# Nanobody substitutions against a recombinase catalytic domain

The starting design is a 125-residue nanobody that sits with all three CDR loops against its target, a resolvase/invertase-type recombinase catalytic domain-containing protein from Bacillota. All structures and binding outcomes here are computed, not measured.

Target: MRTVWLYSRSGRQSLSELSAQMTDLLEEAERRGYIVVGTSQDRHSGNSIHRVGLKLMVGEVRRGNAHIVMVWDLSRLSRDNSTLIRILNFLQDHGAVLVTAGTDLRYELSIRGVELPLRKRAAQKGRDVPW

Starting design: QVQLQESGGGLVQAGGSLRLSCAASGRTSSILAVGWFRQAPGKEREFVAAILWDVDVTKYVDSVKGRFTISRDNSKNTVYLEMNSLKPEDTAVYYCGAGPPLRGGLRGLKEADYWGQGTQVTVSS

Structure prediction before any mutation:
Amino acid sequence: MRTVWLYSRSGRQSLSELSAQMTDLLEEAERRGYIVVGTSQDRHSGNSIHRVGLKLMVGEVRRGNAHIVMVWDLSRLSRDNSTLIRILNFLQDHGAVLVTAGTDLRYELSIRGVELPLRKRAAQKGRDVPW
Amino acid sequence: QVQLQESGGGLVQAGGSLRLSCAASGRTSSILAVGWFRQAPGKEREFVAAILWDVDVTKYVDSVKGRFTISRDNSKNTVYLEMNSLKPEDTAVYYCGAGPPLRGGLRGLKEADYWGQGTQVTVSS
Repeated sequence: MRTVWLYSRSGRQSLSELSAQMTDLLEEAERRGYIVVGTSQDRHSGNSIHRVGLKLMVGEVRRGNAHIVMVWDLSRLSRDNSTLIRILNFLQDHGAVLVTAGTDLRYELSIRGVELPLRKRAAQKGRDVPW
Repeated sequence: QVQLQESGGGLVQAGGSLRLSCAASGRTSSILAVGWFRQAPGKEREFVAAILWDVDVTKYVDSVKGRFTISRDNSKNTVYLEMNSLKPEDTAVYYCGAGPPLRGGLRGLKEADYWGQGTQVTVSS
């Protein structure tokens, strides 16, 4: 049984964009047969440290309550590659996977290929994410 | 651990309006979504509408779209169903349910752990 946390993010201007993203994520989780165990969202840029919704997601993954994190695309997690690498390593270290809900199935192949270089690159930096 | 209480039902003539309330108490921080279901005599409970607790994501059964509006006031831990242009076929006991988990989107609240006792809505012709 696959449990999922749905995470959405929009720039500071659009509650309707957050609602639209979450609607799409919920429909995609339904299509994939995931069990939704929580949702969270942020209204800040992907480079902001004020990401309460991301911290909620991290907490539930750390507790083992969520095995999948689903976002529409990778930029919803971060537009900064170093931050994205840290998030991906965190998920893997806690037995969770990242899934994008967009229609591009290349994401899973890209995540798998990226996963190996990301772990090596993150280890070279030697630092966990600040959350 | 969550208790739900419906109110606002009653008798109304066709074309009229009612507003149902679903008040939540207990561990309301654990609520992911709240939905309304209805059951007419001799029929199975059917989905009417649902809303996520934290964000305005809603779903409605087609037969009520444009007539019913679901909303929430989290400061009062309450979800509302505004029912307009009521028809005799809307006659039923209306129940609210609350989850997690969600299996099969917002309609998956049919398997919710927490349910109210129901409130009767009767629409006369």

Numbering is sequential along each chain and follows no antibody scheme. L32 in CDR1 rests on target V36 and G38, while CDR2 meets the helical target residues S19, M22, T23 and L26. In CDR3, P101 and R103 touch target I35, and L102 forms a backbone-to-backbone hydrogen bond with target V36. Every substitution is in the binder and is made on the working design, the best so far.

## Round 1: V to M at position 55, V to T at position 57

Both valines touch target S19, and V57 also reaches target M22, T23 and L26. The pair's predicted effect on binding is strongly unfavorable. No reliable pose emerges, and this round cannot separate the two substitutions. The starting design stays.

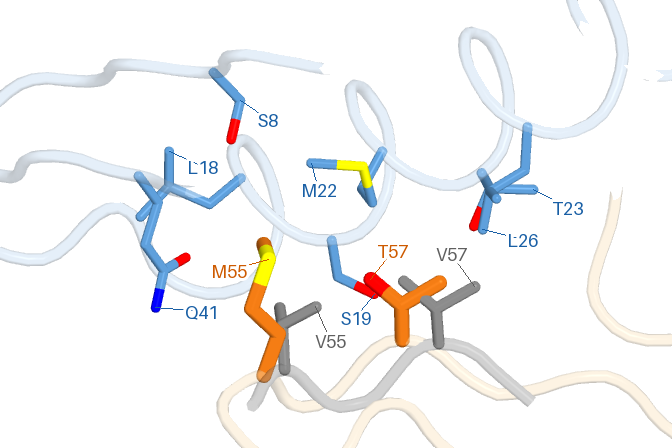
M55 and T57 near target S19, M22, T23 and L26, with old side chains gray, new ones orange and target residues blue. The close-ups each come from a single predicted structure, whose polar contacts are dashed; the description keeps to bonds found in a majority of the models.

## Round 2: P to I at position 101

P101 lies against target I35. Isoleucine greatly impairs modelled binding and is dropped. The nanobody's placement becomes uncertain, perhaps because this version of CDR3 relies on proline's rigidity.

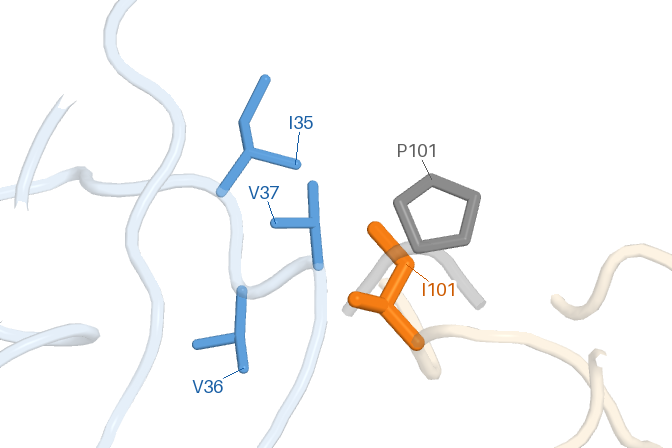
P to I at position 101, overlaid on the earlier pose by target I35, V36 and V37.

## Round 3: P to R at position 101

A long, positive side chain replaces the same proline beside target I35. Predicted call: much weaker binding. There is again no dependable pose, consistent with the loop needing proline in this sequence context. P101 stays.

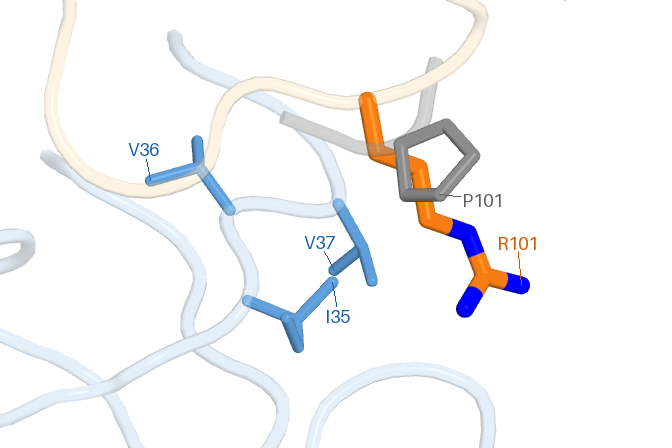
P to R at position 101, near target I35, V36 and V37.

## Round 4: A to M at position 33, R to L at position 107

Neither A33 nor R107 contacts the target steadily. The computed effect is highly unfavorable, and the pair is discarded. The complex cannot be modelled with confidence, and the contacts do not explain why.

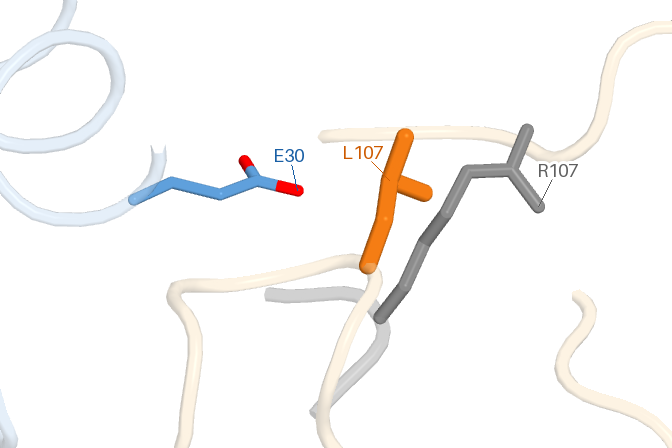
R to L at position 107, near target E30.

## Round 5: G to F at position 104

G104 only grazes target E30. Phenylalanine sharply impairs predicted binding, so glycine remains. No clear pose is found; the loop may lack room for a ring or need glycine's backbone freedom.

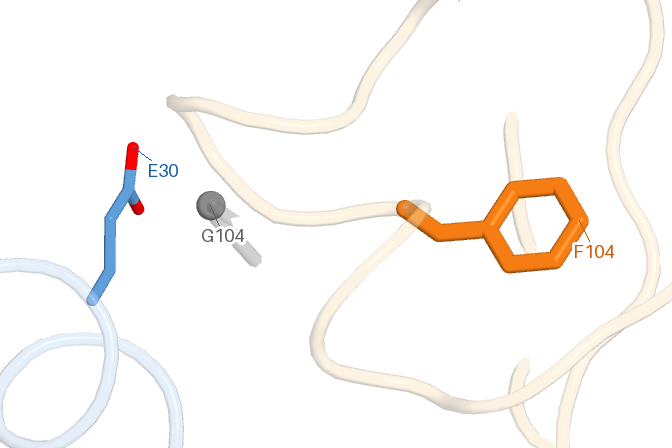
G to F at position 104, overlaid on the earlier pose by target E30.

## Round 6: R to Y at position 103

R103 leans on target I35. The prediction for tyrosine is a large reduction in binding, and it is set aside. The pose is unresolved, possibly because a stiff ring cannot follow the surface as arginine's flexible chain does.

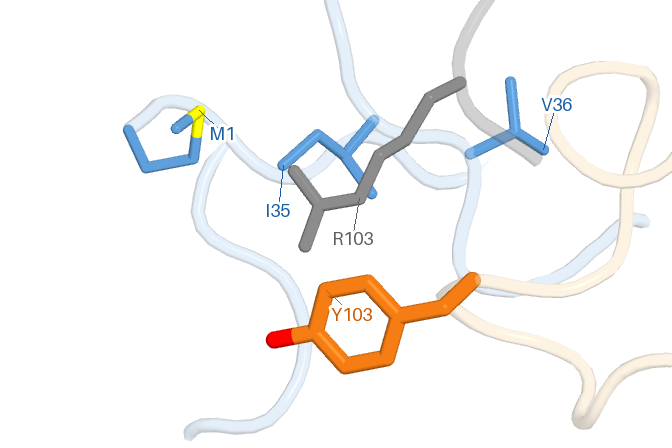
R to Y at position 103, overlaid on the earlier pose by target M1, I35 and V36.

## Round 7: V to T at position 57

V57, which touches target S19, M22, T23 and L26, now changes alone. The expected effect on binding is very unfavorable, with no trustworthy pose, and valine stays. Threonine is similar in size, so the likely problem is its hydroxyl beside the nonpolar target M22 and L26. This could account for round 1 without implicating binder M55.

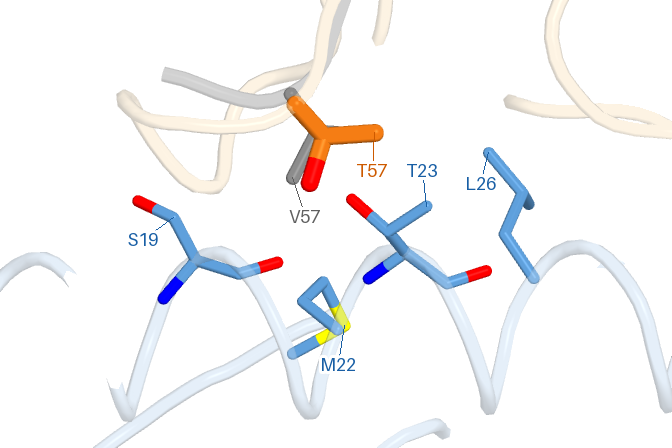
V to T at position 57, overlaid on the earlier pose by target S19, M22, T23 and L26.

## Round 8: R to W at position 103

The largest aromatic side chain replaces the arginine on target I35. It severely impairs computed binding and is not kept. As with tyrosine, placement is unreliable, suggesting that this site favors arginine's flexibility or charge over a ring.

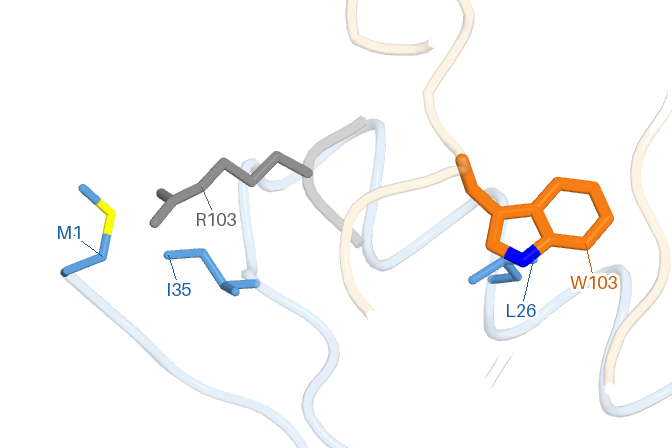
R to W at position 103, overlaid on the earlier pose by target M1, L26 and I35.

## Round 9: P to R at position 100, K to E at position 110

Neither original residue makes a consistent target contact. Predicted call: enhanced binding, and both substitutions enter the working design. R100 hydrogen-bonds to the backbone of target V37, while E110 has no steady contact. Arginine is a good donor for backbone carbonyls, making that bond a plausible contributor, but neither substitution is tested alone.

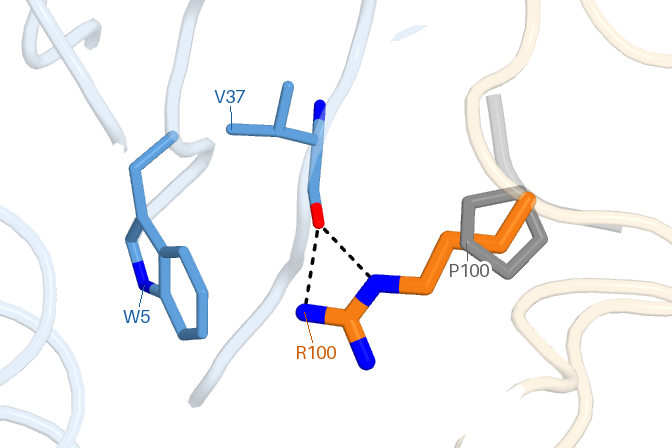
P to R at position 100, near target W5 and V37.

## Round 10: G to K at position 105

G105 brushes target L26 and E30. Lysine's modelled effect on binding is strongly unfavorable, so glycine is retained. No convincing pose forms. Lysine could in principle pair with target E30, but its bulk may disturb the loop.

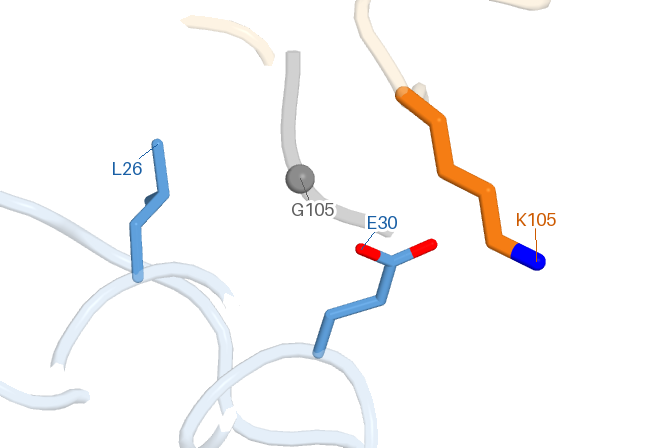
G to K at position 105, overlaid on the earlier pose by target L26 and E30.

## Round 11: P to R at position 101

In the working design, P101 touches target I35 and V37. Arginine improves predicted binding and is carried forward. R101 keeps both contacts. Elsewhere, binder D54 gains a backbone hydrogen bond with target Q41 and binder V55 reaches target M22, while R100 loses its bond to target V37.

The same substitution fares badly in round 3, so its effect depends on R100, E110 or both. The altered loop may let the nanobody settle with CDR2 better seated.

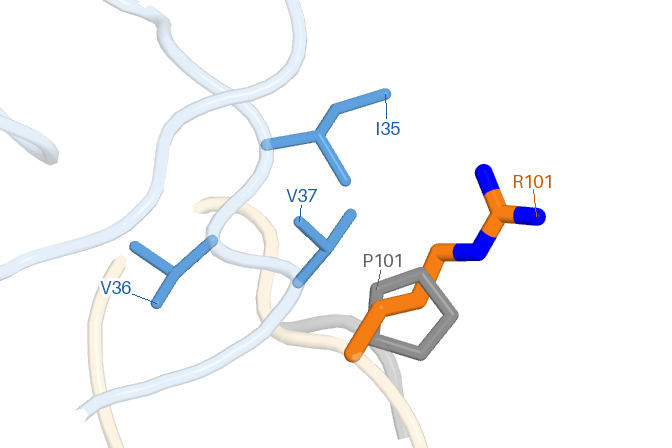
P to R at position 101, beside target I35, V36 and V37.

## Round 12: S to D at position 29, E to A at position 110

Neither S29 nor E110 steadily touches the target. The prediction is essentially unchanged binding, and the working design stands. The replacements make no steady contact either, which probably explains the tolerance.

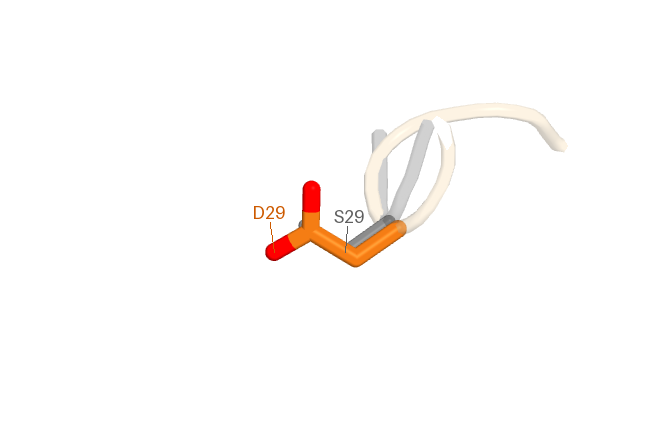
S to D at position 29, with no target residue close enough to draw.

## Round 13: G to E at position 105, L to S at position 106

G105 lightly touches target L26 and E30, and L106 rests against target L26. The computed effect on binding is very unfavorable, and both substitutions are dropped. The pose is uncertain. Glutamate may crowd the loop or repel target E30, and serine may give up a hydrophobic contact.

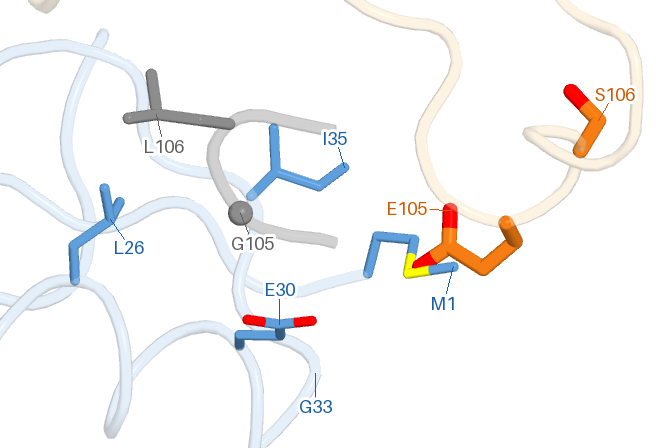
E105 and S106, overlaid on the earlier pose by target L26, E30 and I35.

## Round 14: R to V at position 101, G to R at position 105

R101 lies on target I35 and V37, while G105 skims target L26 and E30. The pair greatly impairs predicted binding and is discarded. No reliable pose remains. Every variant replacing G105 shares this result, suggesting a need for glycine, although V101 may also contribute.

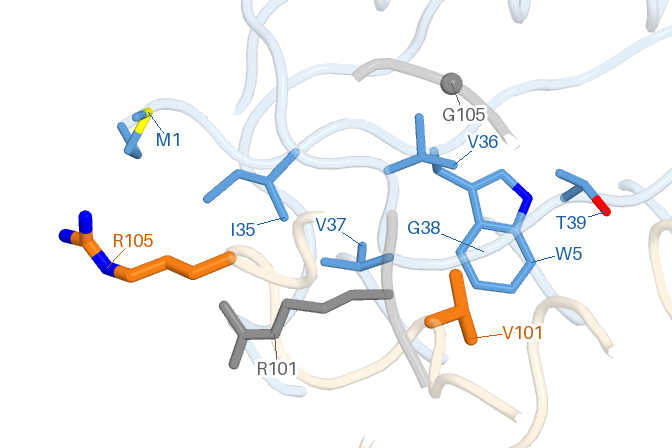
V101 and R105, overlaid on the earlier pose by target I35, V36 and V37.

## Round 15: L to I at position 32, R to I at position 101

L32 contacts target V36 and G38, and R101 contacts target I35 and V37. Predicted call: reduced binding, so neither change is kept. I101 preserves both contacts, but I32 touches only target V36. Isoleucine branches closer to the backbone and may fit less well over target G38, though losing arginine could matter too.

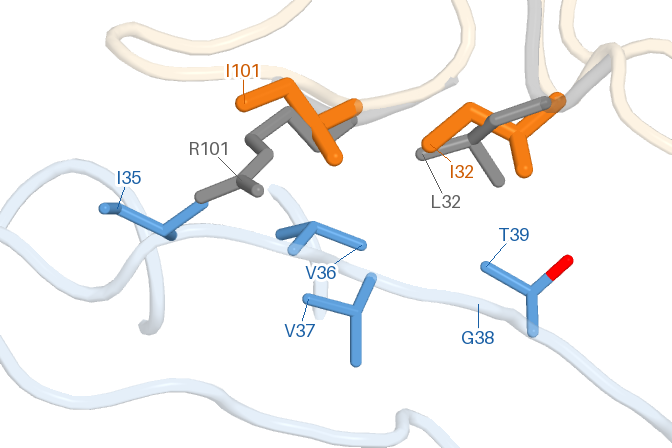
I32 and I101, near target I35, V36, V37 and G38.

## Round 16: L to S at position 32, D to N at position 56

L32 covers target V36 and G38, while D56 now only grazes target S19. The expected effect on binding is highly unfavorable, and the working design stays. Placement is unresolved. Serine is probably too small and polar to stand in for leucine, but asparagine's share is unknown.

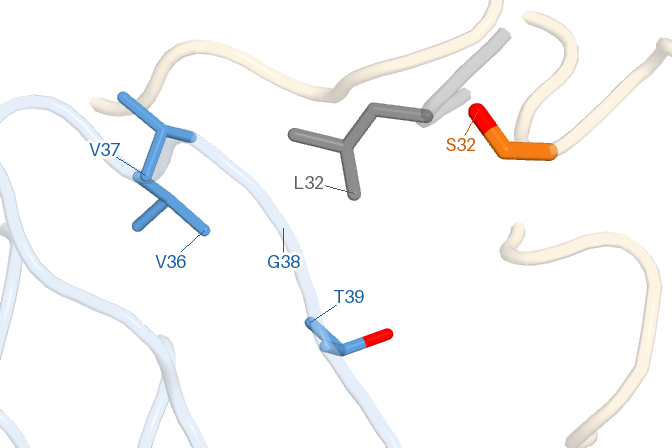
L to S at position 32, near target V36, V37, G38 and T39.

## The final design

The best design comes from round 11 and carries P to R at positions 100 and 101 and K to E at position 110. Its predicted binding is far better than the starting design's, and its interface is modelled with confidence.

Final design: QVQLQESGGGLVQAGGSLRLSCAASGRTSSILAVGWFRQAPGKEREFVAAILWDVDVTKYVDSVKGRFTISRDNSKNTVYLEMNSLKPEDTAVYYCGAGRRLRGGLRGLEEADYWGQGTQVTVSS

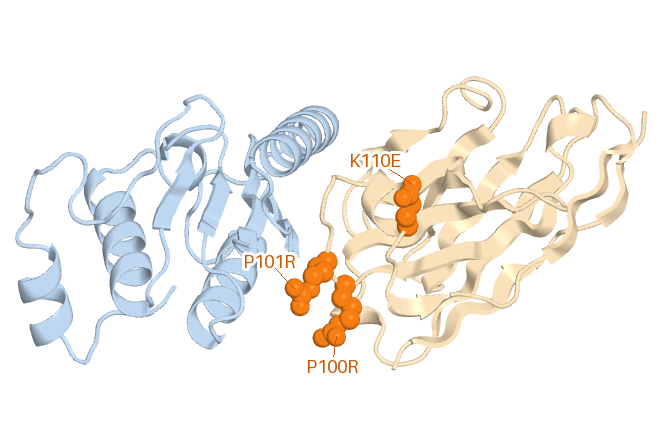
The final complex, with the target pale blue, the binder pale orange and side chains that differ from the start as orange spheres.

## What this target wants from a binder

The predictions favor covering two neighboring, largely nonpolar surfaces. Along target I35 to G38, they favor leucine at binder position 32, a backbone hydrogen bond from L102, and long, flexible arginines at 101 and 103. Arginine at 101 is favored only in the design that already carries R100 and E110.

On the target's helical face, from S19 to L26, they favor aliphatic side chains at binder positions 55, 57 and 106, with the clearest evidence for V57. Binder D54 adds a backbone hydrogen bond with target Q41 nearby.

The predictions also favor keeping binder glycines 104 and 105, and avoiding aromatic rings at 103 and threonine at 57. Serine at 32 or 106 looks risky too, though each appears only alongside another substitution.